# Reading an antibody interface on a Roseibium DUF6455 protein

A glutamate on one of the target's helices meets the antibody's heavy chain through a salt bridge, hydrogen bonds and packing all at once. The target is a DUF6455 domain-containing protein from Roseibium, and the binder is an antibody Fv. Every structure and verdict on binding here comes from computation, not experiment.

Target sequence: MGWIDRMNERAALMGRMLETIDAMDPEQQGHSLARGLRTASGNCMNCKNAEACARWLDEHPEGTGMAPEICLNRTLFASWKKN

Starting Fv: VH: QVQLQESGPGLVAPSQSLSITCTVSGFLVSHFRVNWVRQPPGKGLEWLGMIGILGKTYYNSALKSRLSISKDNSKSQVFLKMNSLHTDDTARYYCARSNYGIMEYWGQGTTVTVSS VL: DIVLTQSPASLSASVGETVTITCRASGNVDELLAWYQQKQGKSPQLLVYYADDLGDGVPSRFSGSGSGTQYSLKINSLQPDDFGSYYCQHGLIPPTFGGGTKLEIK

Backbone model:
């Protein structure tokens, strides 16, 4: 898989994750949203669990409250959601 | 490669409805959001709405009562419908794939003229 | 909804000049701001995203900057191919566009 194909795959997985856990409108306090998105994208590019991530997303077509424990962005995405 | 292409009616009478199809390739509409944007002749860009990865729709608040966006994942198509057309709806209509609100890829657009 | 105010609305410049276009938001957009170039008769093309990241294949003479409610696009050493319209756009929901800046050859 080439670098461009990997970038497209990881962008798709990250977007699917954000929508599945309903983190589309993150609350920002003490940091920029763009910085958070850059961090999350970097974590997805370096993630070794892309196949497991895709399977988990396929198993949650109606959404759920929280990213799986294998997601490097689990804590970051949780911080974007309101209580 | 990522591509989007709009197909619309060209000329439509006032009070009728507009239907435009965005056909995509190089990505799955189940994996990315698709936006609709229009541009009247000689004027700026106006966001109309978008359909999310799981099918949730969002609309421009001023136009919401007249707009409907849907998609067919198996056909790689996204649909825009606008009711109760007015001559002010004359514009070039675009579909665009976005990533977190940033519209990376745009179609060529299709011109719709609303004229009696 | 956040309103983006671009200035100037139009600008005349010569090849080789440096120009700056500004975009002011009515509320904080947290650097989730993009710039697009639109040549006459063509679709918009992404130049800058996240306020200061260049899109793929965009020449380094383009640069974006800003934070909070104030953003700018700078074009160094204008080339003939740079004339056209420029739009800012914020990516919060609902996204909105600035009114545009028309850059014309002097």
């Amino acid at each position: 898989m080439g670098w461009i194909d990997r970038m497209n795959e990881r962008a798709a997985l990250m977007g699917r994750m954000l929508e599945t856990i309903d983190a589309m409108d993150p609350e920002q306090q003490g940091h920029s949203l763009a910085r958070g998105l850059r961090t999350a994208s970097g974590n997805c590019m370096n993630c070794k669990n892309a196949e497991a991530c895709a399977r988990w997303l396929d198993e949650h077509p109606e959404g759920t409250g929280m990213a799986p424990e294998i997601c490097l962005n689990r804590t970051l995405f949780a911080s974007w959601k309101k209580n | 490669q990522v591509q989007l292409q709009e197909s619309g009616p060209g000329l439509v009478a006032p009070s009728q409805s507009l239907s435009i199809t965005c056909t995509v390739s190089g990505f799955l509409v189940s994996h990315f959001r698709v936006n609709w944007v229009r541009q009247p002749p000689g004027k700026g860009l106006e966001w109309l709405g978008m359909i999310g990865i799981l099918g949730k729709t969002y609309y421009n608040s001023a136009l919401k009562s007249r707009l409907s966006i849907s998609k067919d994942n198996s056909k790689s198509q996204v649909f825009l419908k606008m009711n109760s057309l007015h001559t002010d709806d004359t514009a070039r209509y675009y579909c665009a794939r976005s990533n977190y609100g940033i519209m990376e890829y745009w179609g060529q657009g299709t011109t719709v003229t609303v004229s009696s | 909804d956040i309103v983006l105010t671009q200035s100037p609305a139009s600008l005349s410049a010569s090849v080789g000049e440096t120009v700056t276009i500004t975009c002011r938001a009515s509320g904080n957009v947290d650097e989730l701001l993009a710039w697009y170039q639109q040549k006459q008769g063509k679709s918009p093309q992404l130049l800058v995203y996240y306020a200061d990241d260049l899109g793929d294949g965009v020449p380094s003479r383009f640069s974006g900057s800003g934070s909070g409610t104030q953003y700018s696009l700078k074009i160094n050493s204008l080339q003939p191919d740079d004339f056209g319209s420029y739009y800012c756009q914020h990516g919060l929901i609902p996204p909105t566009f600035g009114g545009g800046t028309k850059l014309e050859i002097k």

Binder residues are marked HC (heavy chain) or LC (light chain) and numbered sequentially along each chain, not by an antibody scheme. Unmarked residues belong to the target.

That glutamate is Glu19, initially paired with HC Arg33. Nearby, HC Tyr100 lies against Met14, Gly15, Leu18 and Leu37, while the light chain covers Leu33, Ala34 and Arg38. Each variant is built on the template, the best design so far, and judged against it.

## Glu19 and the patch around Leu33

What happens when HC G52F puts an aromatic ring into CDR-H2? The mutation is predicted to be beneficial and enters the template. Glycine only grazes Glu19, whereas phenylalanine rests against it, plausibly filling empty space. Other contacts shift too: HC Tyr58 reaches Pro26 and HC Arg97 hydrogen-bonds to Asn8, while HC Arg33 leaves Met24.

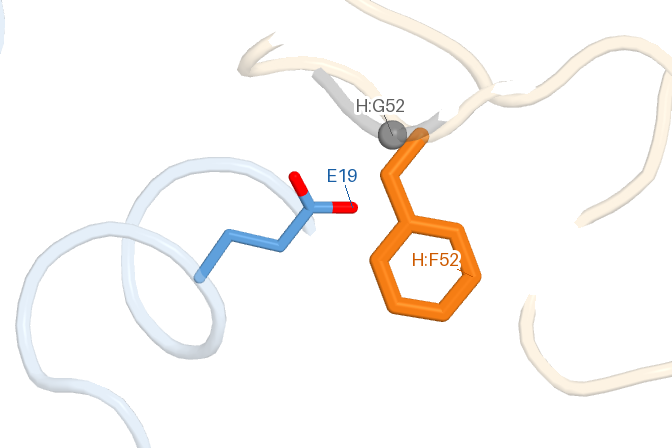
HC G52F beside Glu19, with the old side chain in gray, the new one in orange and the target in blue. Dashes in these pictures mark polar contacts in a single prediction; some don't hold up in repeat predictions, and the text doesn't count them.

Does added bulk suit CDR-H3 and CDR-L1, as in HC N99Q/LC L32F? This pair is predicted to be deleterious. LC Phe32 keeps the contact with Leu33 and adds Leu37, while HC Gln99 skims Ala11 just as the asparagine does. The contacts do not explain the decline, and neither mutation can be singled out.

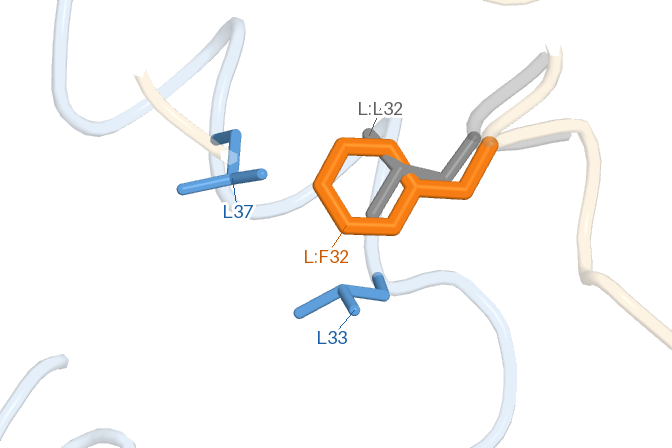
LC L32F with Leu33 and Leu37.

## The charges at Arg38 and Glu19

What if LC D53N/D56N turns two CDR-L2 acids into amides? The predicted effect is deleterious. LC Asn56 settles against Ile4, but LC Asn53 cannot keep the salt bridge to Arg38, and heavy-chain hydrogen bonds to Arg16 and Asn8 also disappear. Lost charge pairing is a likely contributor.

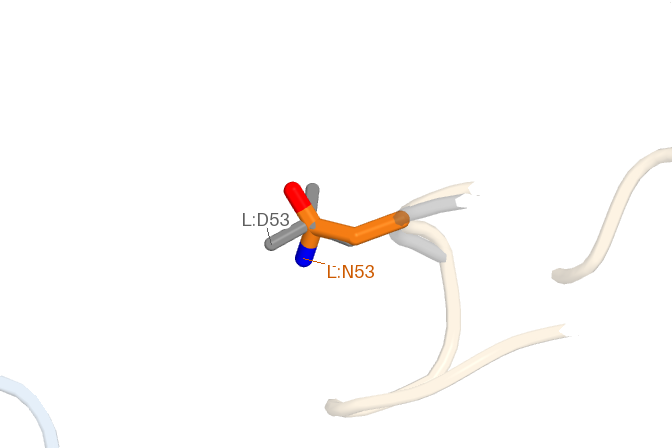
LC D53N, with the old binder laid onto the new pose and no target residue near enough to draw.

How does HC R33G/N99R fare, removing an arginine from CDR-H1 and adding one to CDR-H3? It is predicted to be deleterious. The Glu19 salt bridge goes, and HC Arg99 lies against Ala11 without replacing it. Keeping the same net charge does not preserve a particular ion pair.

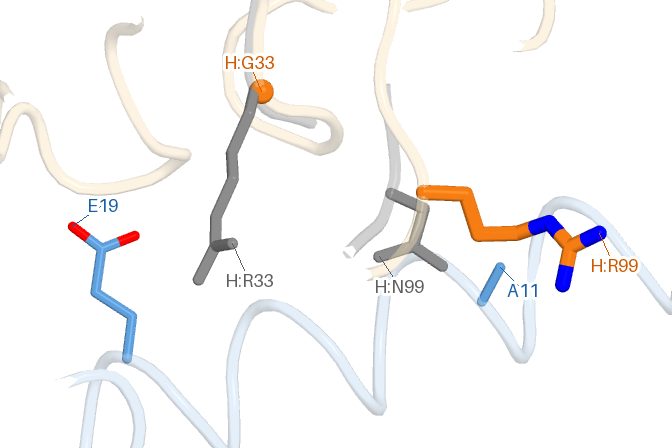
HC R33G/N99R with Ala11 and Glu19.

## CDR-L1 and CDR-H1

What comes of removing two charges with HC R97S/LC D30F? The variant is predicted to be deleterious. HC Ser97 loses the hydrogen bond to Asn8. LC Phe30 gives up the aspartate's hydrogen bonds to the Ser32 and Leu33 backbone, lying along Gly30, His31 and Leu33 and making a main-chain hydrogen bond with Ala34. Either mutation could carry the cost.

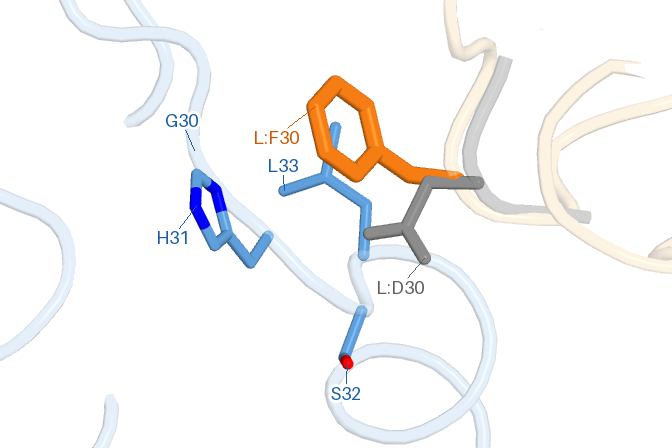
LC D30F with target Gly30, His31, Ser32 and Leu33.

Would a flexible methionine, LC L32M, make a difference? The prediction is neutral, so the template keeps leucine. Methionine extends the contact from Leu33 to Ala34 and Leu37, and LC Glu31 pairs with Arg38. Losses may offset these gains, since HC His31 no longer hydrogen-bonds to Arg16 and LC Asp30 stops packing against Leu33.

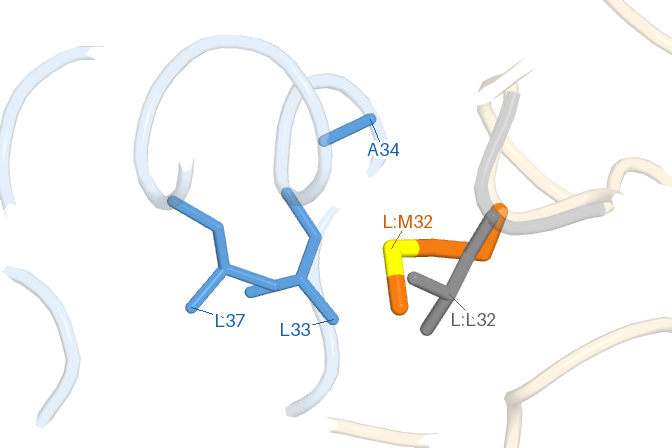
LC L32M with Leu33, Ala34 and Leu37.

What does reversing the charge opposite Glu19, HC R33D, do? On this template it is predicted to be deleterious. The salt bridge gives way to two neighbouring acids, which presumably repel. HC Phe52 gains Met24 and HC Leu54 gains Thr20 and Pro61, but the latter loses its backbone hydrogen bond to Glu19, and some packing at Ala12 and Gly15 goes.

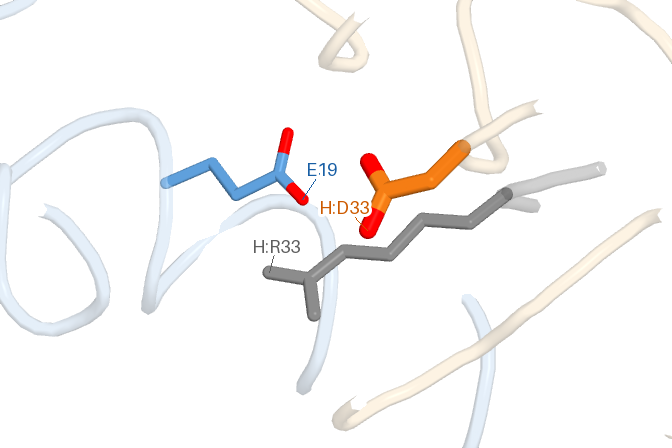
HC R33D with Glu19.

And if LC D30A trims the CDR-L1 aspartate to a methyl group? This is predicted to be neutral and is not carried forward. Alanine retains only packing against Leu33, so the aspartate's hydrogen bonds appear dispensable. The earlier cost of HC R97S/LC D30F therefore more likely comes from losing the arginine or adding the ring.

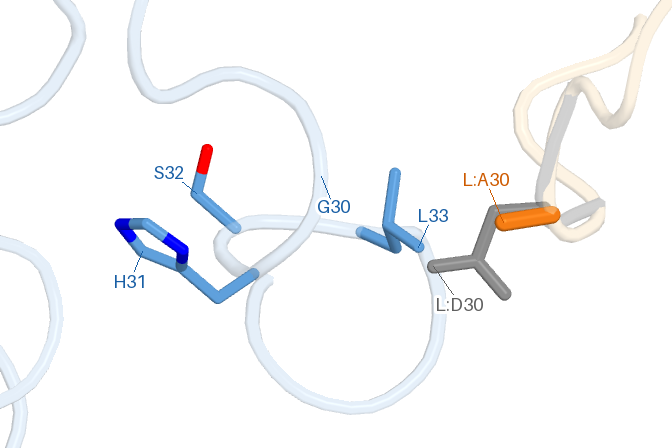
LC D30A with target Gly30, His31, Ser32 and Leu33.

How does a nonpolar side chain opposite Glu19, HC R33L, compare? It is predicted to be strongly deleterious. Leucine cannot form the salt bridge and finds no lasting target contact, and the hydrogen bond from HC His31 to Arg16 is lost as well. Nothing evident compensates.

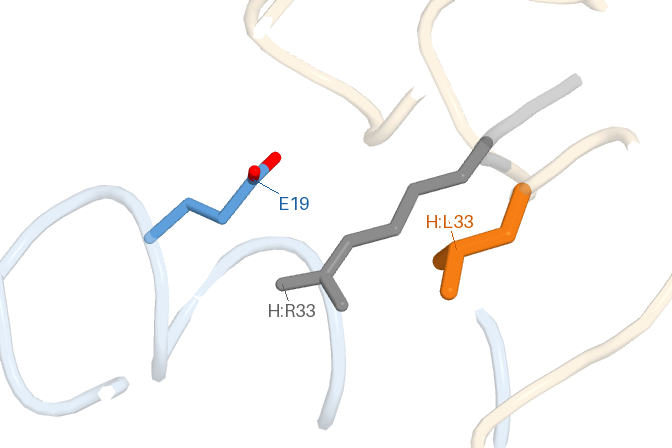
HC R33L with Glu19.

## The surface around Leu18, Met24 and Arg38

What if the charge reversal comes with a smaller CDR-H3 residue, in HC R33D/Y100L? The pair is predicted to be beneficial and becomes the template. HC Leu100 keeps Gly15 and Leu18 but exchanges Met14 and Leu37 for Met24. HC Phe52 also reaches Met24, and HC Leu54 meets Pro61 and Glu62, although HC Asp33 sits near the like charge of Glu19. Only HC Y100L separates this variant from HC R33D alone, so leucine makes the difference when aspartate is present, perhaps by fitting the shifted interface better.

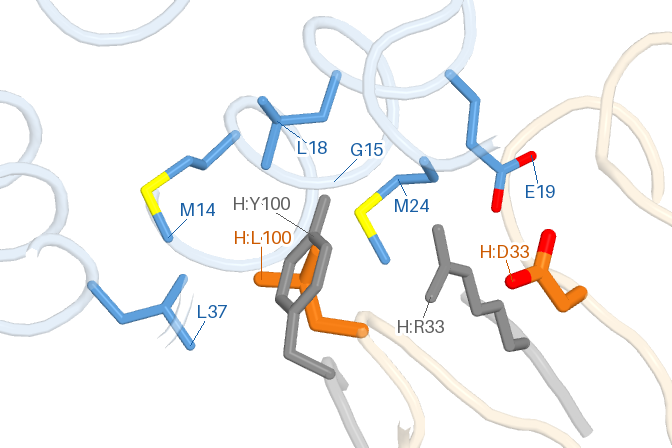
HC R33D/Y100L with Met14, Gly15, Leu18, Glu19, Met24 and Leu37.

In this template LC Glu31 is still an acid, so what follows from LC E31H? A neutral result is predicted, and the glutamate stays. Histidine loses the salt bridge to Arg38 and holds no steady contact, with small packing changes elsewhere. Arg38 may already be well served by the CDR-L2 aspartates.

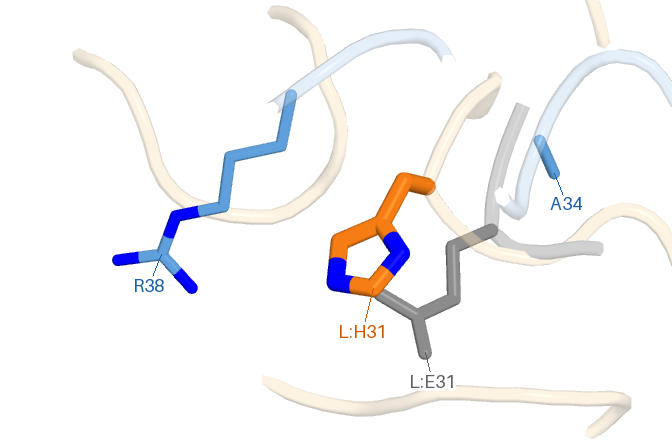
LC E31H with Ala34 and Arg38.

What happens when HC D33R restores the original arginine? The reversal is predicted to be strongly deleterious. The Glu19 salt bridge returns, as does the backbone hydrogen bond from HC Leu54. However, HC Phe52 loses Met24, HC Leu54 loses Glu62 and HC Leu100 loses Leu18. With HC Leu100 present, that packing seems to be worth more than the ion pair.

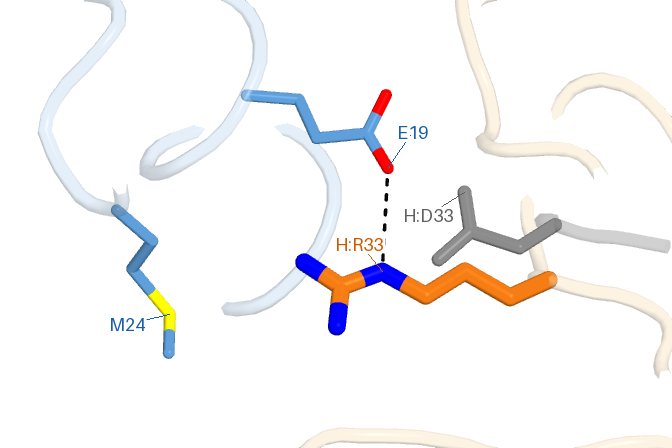
HC D33R with Glu19 and Met24.

## The light-chain face at Ala34 and Leu37

How does methionine behave alongside a CDR-L3 mutation, in LC L32M/G91L? This variant is predicted to be beneficial, and both mutations join the template. LC Met32 packs against Leu33, Ala34 and Leu37, which the leucine only brushes, and LC Tyr50 gains packing with Ala34 and Arg38. LC Leu91, like the glycine, has no steady target contact but might support the neighbouring loops. Methionine alone is neutral on an earlier template, so the credit cannot be assigned to either mutation.

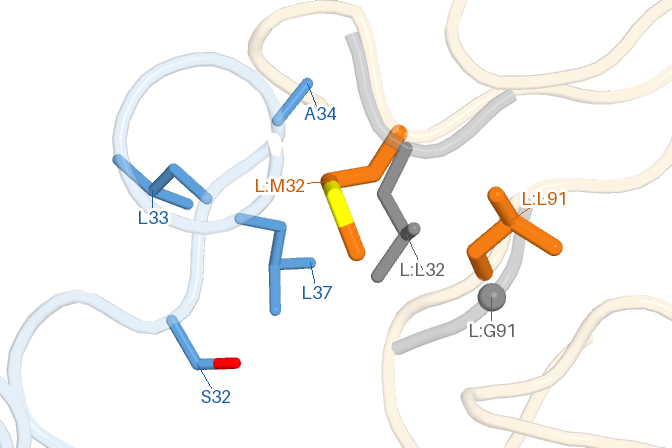
LC L32M/G91L with target Ser32, Leu33, Ala34 and Leu37.

## From Glu19 to Pro26

Can CDR-H2 take more polar side chains, as in HC L54R/Y58T? The prediction is deleterious. HC Arg54 trades packing against Thr20 and Glu62 for hydrogen bonds to the Glu19 and Glu62 backbone and a contact with Gly63. The shorter HC Thr58 misses Pro26, and HC Phe52 loses Met24. The new polar contacts apparently fail to repay the lost packing.

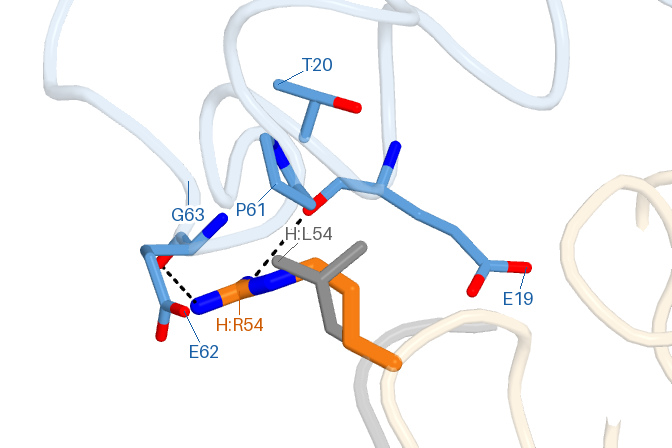
HC L54R with Glu19, Thr20, Pro61, Glu62 and Gly63.

What about a different ring and a different branch point, HC F52H/LC I93L? Together they are predicted to be deleterious. LC Leu93 touches Pro26 as isoleucine does, but HC His52 keeps only Glu19, dropping Met24, and HC Tyr58 leaves Pro26. The smaller, more polar ring is a plausible cause, though it is not tested alone.

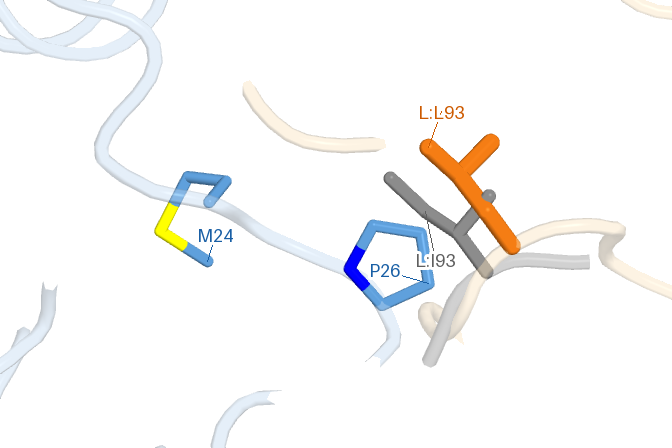
LC I93L with Met24 and Pro26.

Does lysine, through HC D33K, suit the place opposite Glu19? It is predicted to be deleterious. A salt bridge forms and HC Leu54 regains Glu19 and Pro61, but that leucine leaves Thr20 and Glu62, and HC Phe52 loses Met24. As with arginine, pairing the charge seems to disturb the packing favored alongside HC Leu100.

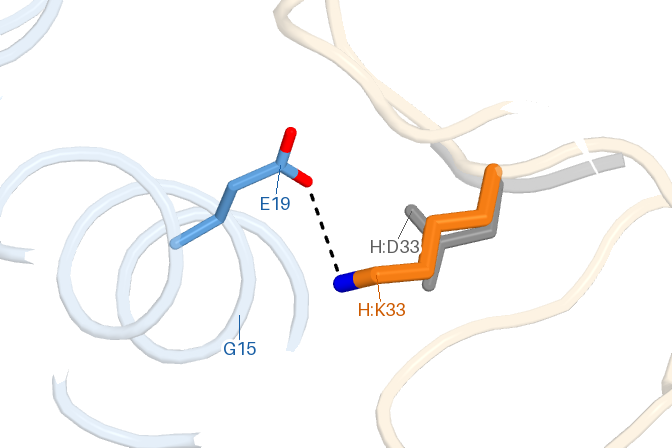
HC D33K with Gly15 and Glu19.

## The whole interface

The best design carries HC R33D/G52F/Y100L and LC L32M/G91L. It is predicted to be far better than the starting Fv, and its interface is modelled with confidence.

Final Fv: VH: QVQLQESGPGLVAPSQSLSITCTVSGFLVSHFDVNWVRQPPGKGLEWLGMIFILGKTYYNSALKSRLSISKDNSKSQVFLKMNSLHTDDTARYYCARSNLGIMEYWGQGTTVTVSS VL: DIVLTQSPASLSASVGETVTITCRASGNVDEMLAWYQQKQGKSPQLLVYYADDLGDGVPSRFSGSGSGTQYSLKINSLQPDDFGSYYCQHLLIPPTFGGGTKLEIK

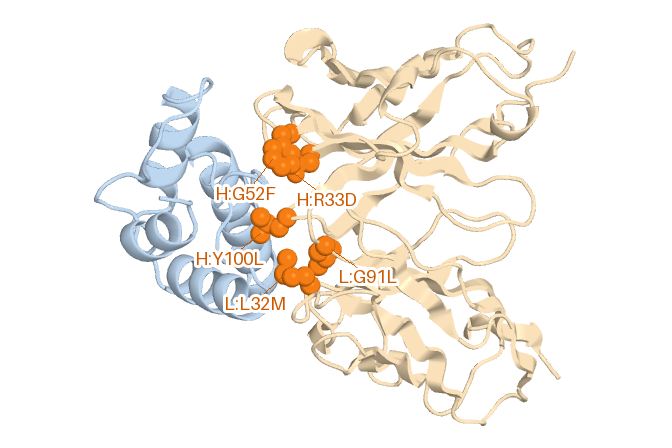
The final complex, with the target in pale blue, the binder in pale orange and the side chains that differ from the start as orange spheres.

So what does this target want? The predictions favor broad nonpolar contact from the heavy chain: HC Phe52 on Glu19 and Met24, HC Leu100 on Gly15, Leu18 and Met24, HC Leu54 on Thr20 and Glu62, and HC Tyr58 on Pro26. On the light chain they favor LC Met32, accompanied by LC Leu91, over Leu33, Ala34 and Leu37, with LC Tyr50, LC Asp52 and LC Asp53 around Arg38. LC Asp30 and LC Glu31 appear less important.

The preference at HC position 33 depends on context. Arginine does best among the residues tried with HC Tyr100, but aspartate beats both arginine and lysine with HC Leu100. The predictions thus argue against restoring the Glu19 salt bridge at the expense of packing, and they disfavor the variants that make CDR-H2 more polar or strip acids from CDR-L2.